Target, a DUF1508 domain-containing protein from Burkholderia: MDTPRYEIFEEENGRWYWELQAAEGATDGPRGTRATYSPVGFPTREEAELNLHLFDTSPSDRHGRKVLPKATLDDLIRLAADGCPDCVGVEIAPARPQAPDHDGCNWTWVAASDAAAGCVDCVREAVEALRAICNLPDPA

Starting nanobody, numbered sequentially along its chain: DVQLQESGGGLVQAGGSLRLSCAASGSTSDILFMGWWRQAPGKEREFVARIYKSGRKRLADSVKGRFTISIDSAENTLALQMNRLKPEDTAVYYCFAYSRFEYWGQGTQVTVSS

Computed backbone of the complex, before any changes:
């Protein structure tokens, strides 16, 4: 009860992150979590705060993932790549929809075949963080 | 599933140092980050530090400059080096790992005497 509901902070890499505490009694998955963690770093405090607000107000699906429009998810992947020096000049693939996997994630990411390995590895870390907390809307 | 085992807690005098370790086993390839929380008697758990696979890290303001977090990815072993310890650092320290859910160790007691 005394813990602030969210924090926004700058890390040593110069990027801004947020942490959002679950509402008391809220459980969004089989085991629940104490907090949701910013999946990507933002260039400014203001951008982190806007993304936090977006995540906080987005609906959750039955696996505890926030449901985001595909365009929003694709933008977050590109934002993560902007923080990856090896990705300069590289076209970043969008999220690829898929049938939910064993953890309930309904999208994946496949790097372009000619992307540098350093770029792919850097973006993959952010993609896996996004896959932990975000899903696409169910197809109609 | 991930299993976490802390070690290295104990009694130390103020100004002293202590090194905590946490060994992770099980489904460790999906871990996004590992870290430390602590809980003093009668208080809620509070964040201490975390570290990502990339080496990106965050420390709580109350421990910055005194604590260092590191991970040996070859051995899946998390460490917390605690220097210039104060009585207010007295707490049970819990290792945690995050892969979509939080996994917690059993805790290790750190007691800093004045």
């Amino acid at each position: 009860m005394d813990t602030p509901r969210y924090e926004i902070f700058e890390e040593e890499n110069g990027r801004w992150y947020w942490e959002l505490q679950a509402a008391e009694g809220a459980t969004d998955g089989p085991r629940g979590t104490r907090a949701t963690y910013s999946p990507v770093g933002f260039p400014t405090r203001e951008e982190a705060e806007l993304n936090l607000h977006l995540f906080d107000t987005s609906p959750s699906d039955r696996h505890g993932r926030k449901v985001l429009p595909k365009a929003t998810l694709d933008d977050l992947i590109r934002l993560a790549a902007d923080g990856c020096p090896d990705c300069v000049g590289v076209e970043i693939a969008p999220a690829r929809p898929q049938a939910p996997d064993h953890d309930g994630c309904n999208w994946t990411w496949v790097a372009a075949s000619d992307a540098a390995a350093g770029c792919v590895d850097c973006v993959r870390e952010a993609v896996e963080a996004l896959r932990a907390i975000c899903n696409l809307p169910d197809p109609a | 599933d991930v299993q976490l085992q802390e070690s290295g807690g104990g009694l130390v005098q103020a100004g002293g140092s202590l090194r905590l370790s946490c060994a992770a086993s099980g489904s460790t390839s999906d871990i996004l980050f590992m870290g430390w929380w602590r809980q003093a008697p009668g208080k809620e758990r509070e964040f201490v530090a975390r570290i990502y696979k990339s080496g990106r890290k965050r420390l709580a303001d109350s421990v910055k400059g005194r604590f260092t977090i590191s991970i040996d990815s070859a051995e899946n072993t998390l460490a917390l080096q605690m220097n210039r310890l104060k009585p207010e650092d007295t707490a049970v320290y819990y290792c945690f790992a995050y892969s979509r859910f939080e996994y917690w160790g059993q805790g290790t007691q750190v007691t800093v005497s004045s």

All structures and binding outcomes here were predicted by computation, and none was measured.

## Round 1

The predicted affinity conferred by Y52R/S54V/S99T exceeded that of the starting design, and this variant became the reference. In CDR2, Tyr52 had made no steady contact, whereas Arg52 lay against target Glu11 and Tyr17 and formed a salt bridge with Glu11. Val54 traded the serine's hydrogen bond to target Glu125 for packing, while Thr99, like Ser99, only grazed target Ala132. Binder Lys53 also gained a salt bridge to target Glu128. Added positive charge probably suited this acidic surface, though no mutation was tested alone.

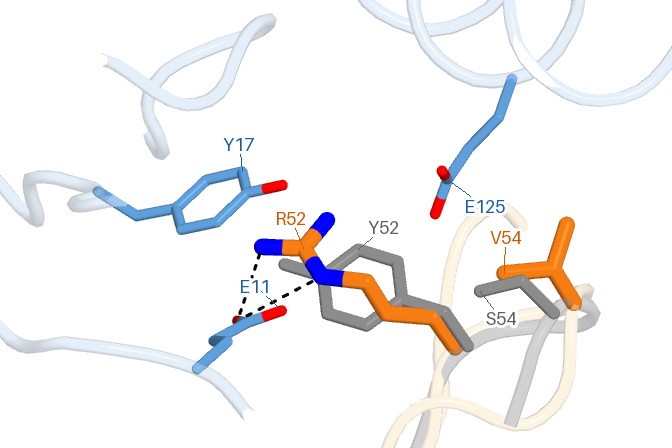
Y52R and S54V beside target Glu11, Tyr17 and Glu125, with old side chains gray, new ones orange and target residues blue. Here and below, any dashes link polar atoms that lie close in one sampled model; the text goes by what most predictions agree on, which may be fewer bonds.

## Round 2

With Y98R, the binder's predicted affinity fell, and the reference was kept. In CDR3, Tyr98 had rested against target Tyr37, while Arg98 instead hydrogen-bonded to the backbone of target Ala35. Binder Lys53 also lost its salt bridge. The new polar contact apparently did not make up for the aromatic packing.

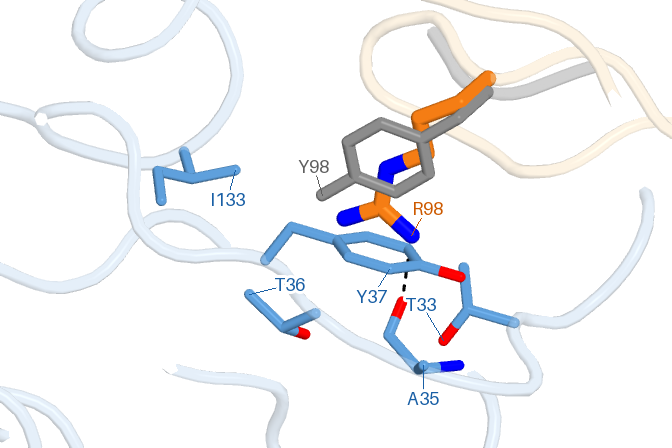
Y98R beside target Ala35, Thr36 and Tyr37.

## Round 3

Following L32F/Y98W/E102P, the target was predicted to be bound far worse than by the reference. Leu32 in CDR1 had contacted target Glu128 and Ala129, Tyr98 had met target Tyr37, and Glu102 had lain along target Arg34 and Ala35 while hydrogen-bonding to that same tyrosine. The variant could not be placed reliably, leaving the cause unresolved.

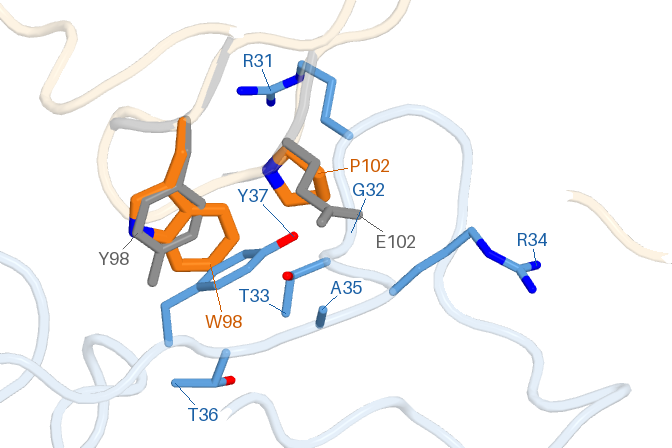
E102P and Y98W laid onto the reference pose, beside target Arg31 through Tyr37.

## Round 4

The computed affinity conferred by F96A/Y98R/R100S trailed that of the reference by a wide margin. Binder Phe96 had only brushed target Tyr37, against which Tyr98 packed, and binder Arg100 had contacted target His63 and Ala132. No dependable pose emerged. Y98R had already been unfavorable alone, but the shares of the other mutations were unknown.

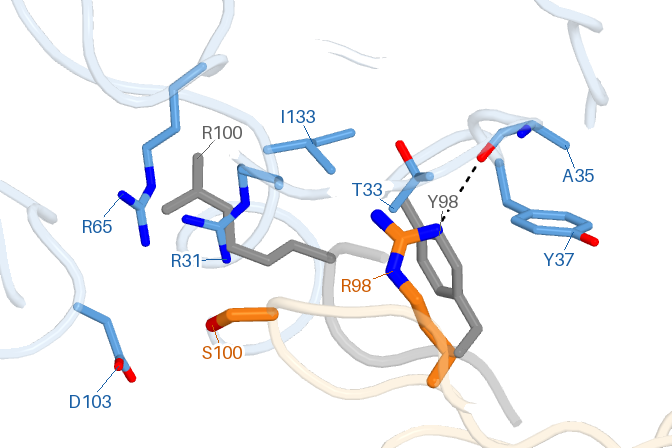
R100S and Y98R with target Ala35, Tyr37 and Arg65.

## Round 5

With R58V/F96Y/Y98W, modelled affinity fell sharply. Binder Arg58 had formed a salt bridge with target Glu7 and leaned on target Phe9. Valine could not supply that charge, and the other mutations enlarged the rings near target Tyr37. Either change might have hurt, but the complex was too uncertain to tell.

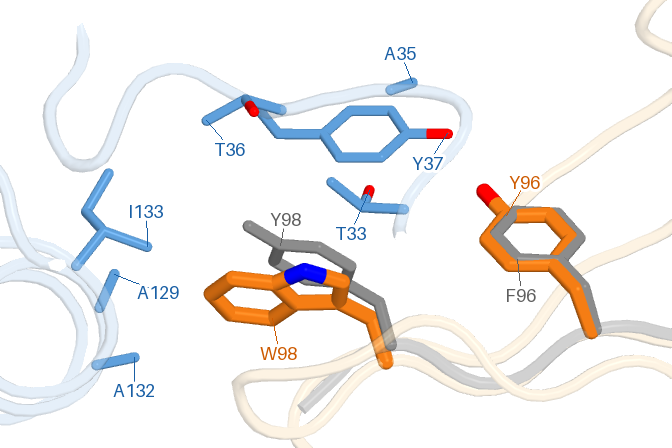
Y98W and F96Y laid onto the reference pose, near target Thr36, Tyr37 and Ile133.

## Round 6

Following L32V/F33W/R50K, the target was expected to be bound much more weakly than by the reference. Binder Leu32 had met the target helix at Glu128 and Ala129, while binder Phe33 and Arg50 had both touched target Tyr37, with Arg50 also reaching target Phe9. Each mutation preserved chemical class, yet no reliable pose remained, suggesting that shape mattered somewhere in this group.

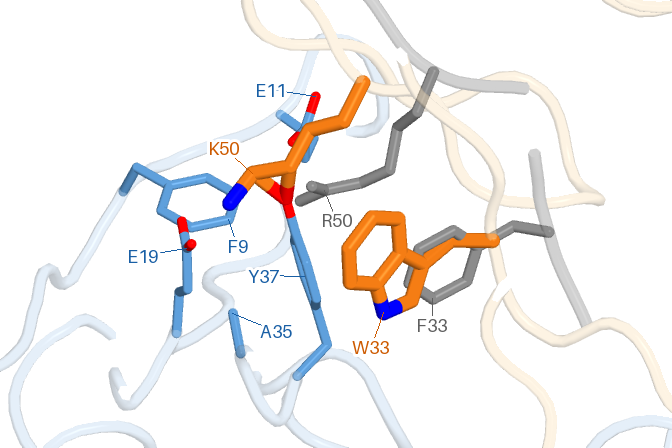
R50K and F33W with target Phe9, Glu19 and Tyr37.

## Round 7

The predicted affinity conferred by R100G exceeded that of the reference, and the mutation was carried forward. Arg100 had hydrogen-bonded to the backbone of target His63 and packed against target Ala132, but it also sat near the positive charge of target Arg65. Gly100 merely skimmed the target. Relief from charge repulsion may have outweighed the lost contacts, and glycine may also have let CDR3 settle more easily.

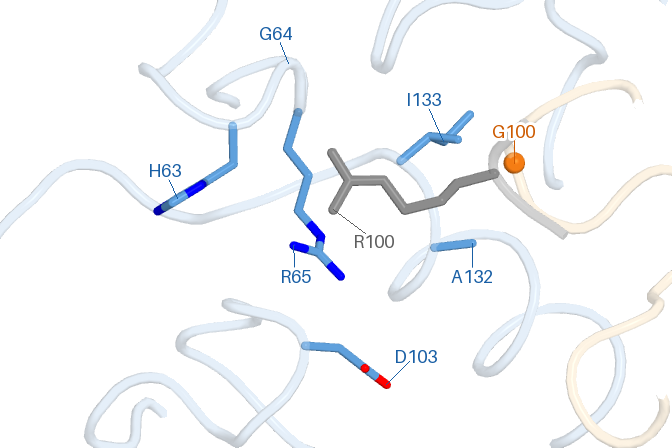
R100G beside target His63, Arg65 and Ala132.

## Round 8

With L32R, the binder's computed affinity dropped steeply, and no trustworthy pose was found. Leu32 had sat against target Glu128 and Ala129. Although the glutamate offered an opposite charge, this spot on the helix seemed to suit a compact nonpolar side chain better than a long, charged one.

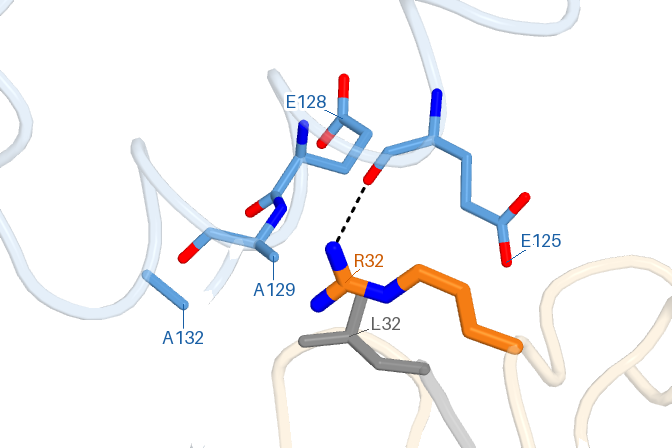
L32R beside target Glu125, Glu128 and Ala129.

## Round 9

Following L32I/Y98V/F101V, predicted binding was far weaker than for the reference. There, binder Tyr98 had packed against target Thr36 and Tyr37 and hydrogen-bonded to the latter's backbone, while binder Phe101 had covered the target loop from Arg31 to Thr33. Valines probably lacked the reach of these rings, but the variant's placement was uncertain, and Ile32 could also have disturbed the helix contact.

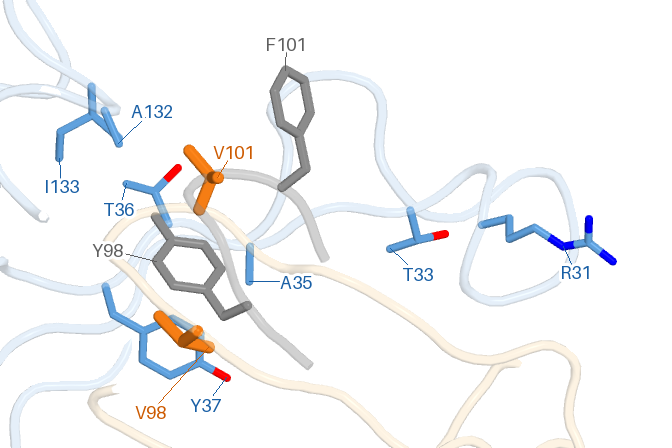
F101V and Y98V with target Arg31, Thr33, Thr36 and Tyr37.

## Round 10

The modelled affinity conferred by F96I far exceeded that of the reference, and the mutation was kept. Phe96 had scarcely reached target Tyr37, and Ile96 made no steady contact. Elsewhere, binder framework residue Trp37 gained packing against target Glu19 and Arg34, and binder Glu102 gained a backbone hydrogen bond with target Thr33 while losing its bond to target Ala35. Binder Arg50 lost its contacts with target Glu19 and Tyr37. The benefit appeared indirect, perhaps because the smaller side chain let its neighbors fit closer.

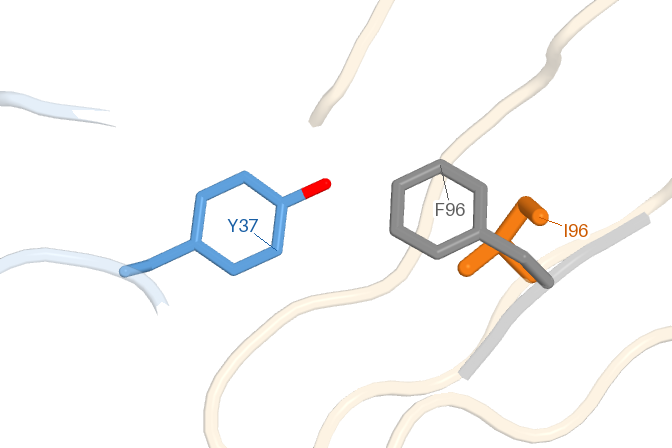
F96I beside target Tyr37.

## Round 11

With V54E/R56Y/F101Q, expected affinity fell greatly, and the binder had no well-defined position. Binder Arg56 had formed salt bridges with target Glu11 and Glu125, and binder Val54 had rested on the latter. The mutations removed a positive charge and added a negative one beside these acids, plausibly causing repulsion. They also removed the Phe101 ring from target Arg31 and Thr33.

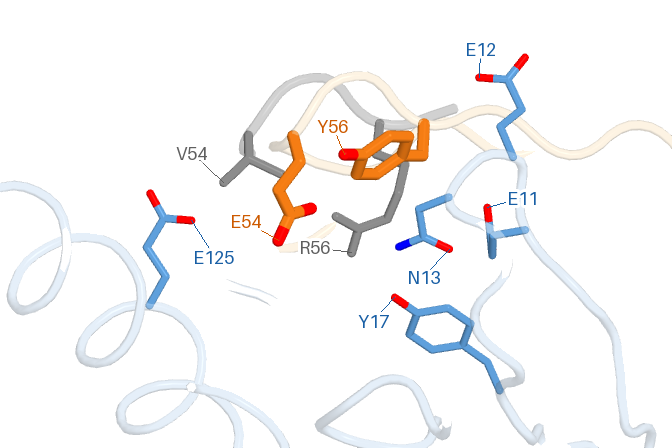
R56Y and V54E with target Glu11, Asn13, Tyr17 and Glu125.

## Round 12

Following L32I/F33Y/V54D, the target was predicted to be held far less well than by the reference. The replaced residues had all supplied nonpolar packing: Leu32 and Val54 on the target helix, and Phe33 on target Tyr37. Asp54 might have repelled target Glu125, but without a credible pose the effects could not be separated.

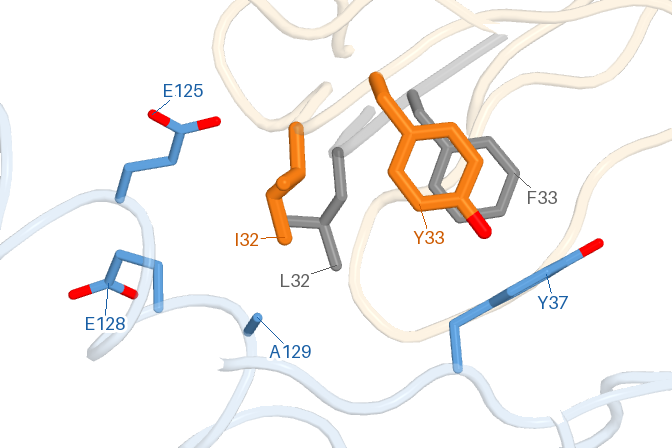
L32I and F33Y with target Tyr37, Glu128 and Ala129.

## Round 13

The computed affinity conferred by R56S trailed far behind that of the reference. Ser56 still touched target Asn13 and hydrogen-bonded to target Glu11, but lacked the arginine's salt bridges and its hydrogen bond to target Tyr17. The pose shifted, with binder Trp37 losing its packing and binder Leu32 leaving target Glu128. Arginine's length and charge therefore seemed to anchor the wider interface.

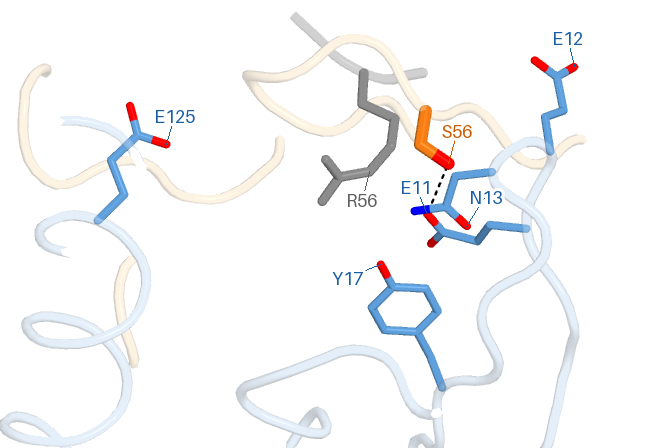
R56S beside target Glu11, Asn13, Tyr17 and Glu125.

## Round 14

With R56G/T99N/G100I, predicted affinity fell heavily, and the complex could not be modelled with confidence. Binder Thr99 and Gly100 had made only glancing contact around target Ala132. Given the R56S result, losing the Arg56 salt bridges was a likely cause, although the CDR3 mutations may have contributed.

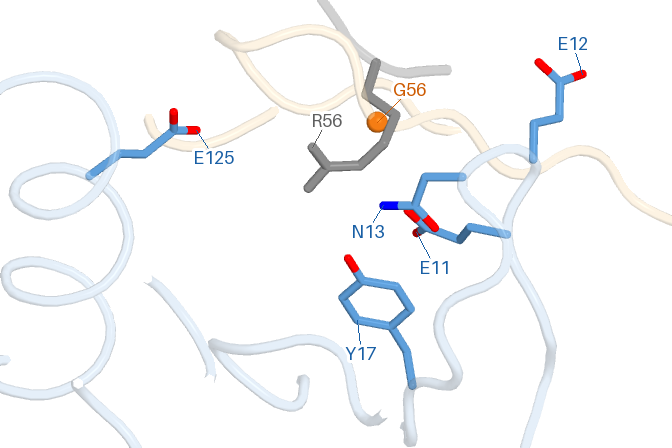
R56G with target Glu11, Tyr17 and Glu125.

## Round 15

Following F33Y, the target was expected to be bound far worse than by the reference. Phe33 had packed against target Tyr37, and adding just a hydroxyl left no reliable pose. The site may have lacked room or a hydrogen-bond partner for that group. This mutation alone could have accounted for the outcome of round 12.

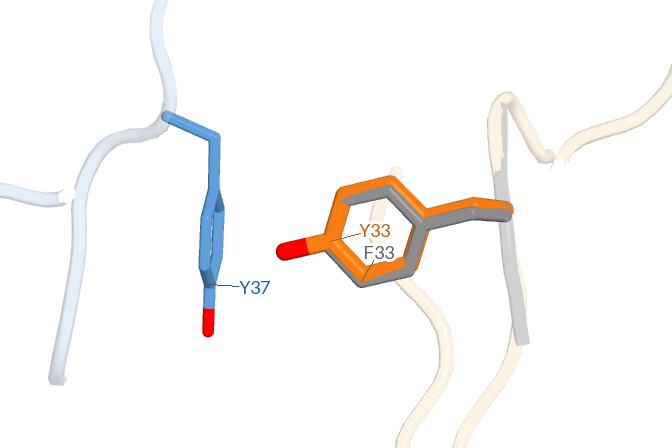
F33Y beside target Tyr37.

## Round 16

The modelled affinity conferred by R52T was far below that of the reference. Arg52 had paired with target Glu11 and lain against target Tyr17, whereas Thr52 only grazed target Glu125. Binder Arg50 picked up a salt bridge to target Glu11, but binder Arg56 lost its bridge to target Glu125 and binder Trp37 lost its packing. A long, positive side chain at position 52 apparently helped hold this arrangement together.

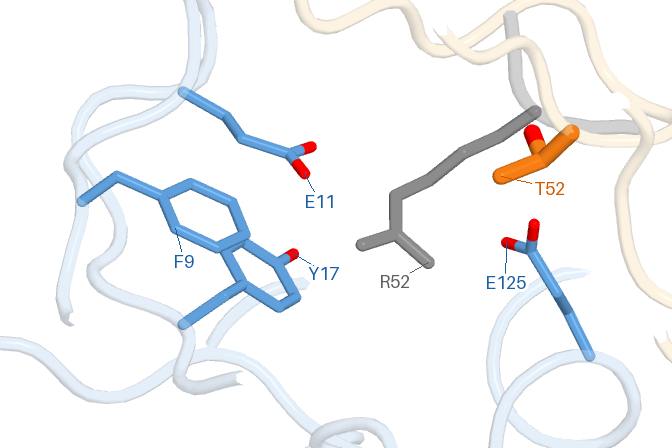
R52T with target Phe9, Glu11, Tyr17 and Glu125.

## Round 17

With R56Q/Y98L/E102D, the binder's predicted affinity fell a long way, and its pose was uncertain. Gln56 lacked the charge that had paired with target Glu11 and Glu125, and Leu98 lacked the ring and hydroxyl of the tyrosine that had met target Thr36 and Tyr37. Asp102 shortened a side chain that had bonded to target Arg34 and Tyr37. Their separate effects were unresolved.

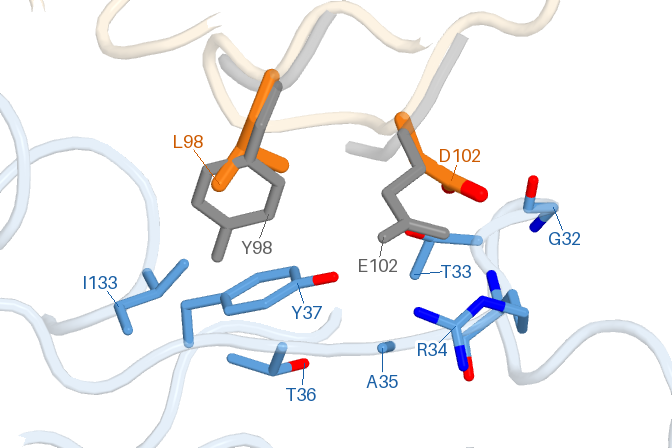
E102D and Y98L laid onto the reference pose, beside target Arg34, Thr36 and Tyr37.

## Final design

The best design came from round 10 and carried Y52R/S54V/F96I/S99T/R100G. It was predicted to bind far better than the starting nanobody, with a confidently modelled interface.

Final sequence: DVQLQESGGGLVQAGGSLRLSCAASGSTSDILFMGWWRQAPGKEREFVARIRKVGRKRLADSVKGRFTISIDSAENTLALQMNRLKPEDTAVYYCIAYTGFEYWGQGTQVTVSS

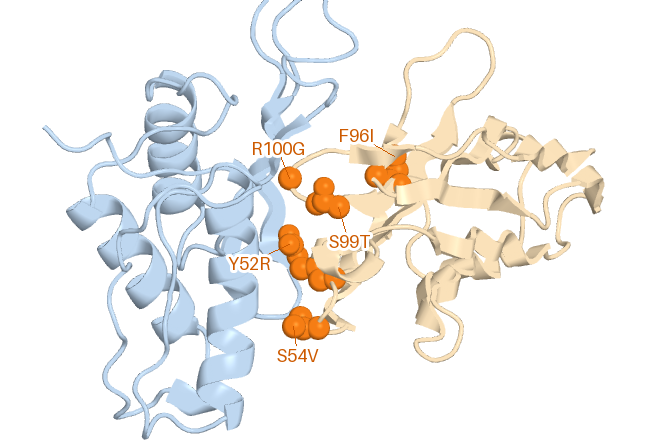
The whole final complex, with the target pale blue, the binder pale orange and side chains that differ from the start as orange spheres.

## What the predictions favored

The predictions favored a positively charged CDR2 facing the target's glutamates. Single mutations supported arginine at binder positions 52 and 56, both paired with target Glu11 and the latter also with target Glu125. Binder Lys53 and Arg58 added salt bridges to target Glu128 and Glu7, respectively, and binder Val54 supplied packing.

They also favored closely fitted nonpolar and aromatic side chains: binder Leu32 on the target helix, Phe33 and Tyr98 on target Tyr37, and, less certainly, Phe101 on the target loop. Binder Glu102, Trp37 and Trp104 gathered around target Arg34. At binder positions with little final contact, smaller residues fared better, with isoleucine preferred to phenylalanine at 96 and glycine to arginine at 100.

The changes to avoid, by these predictions, were short neutral residues at binder positions 52 or 56, arginine at 32, 98 or 100, and tyrosine at 33. Acidic residues at 54 also looked unfavorable, though they were tried only alongside other mutations.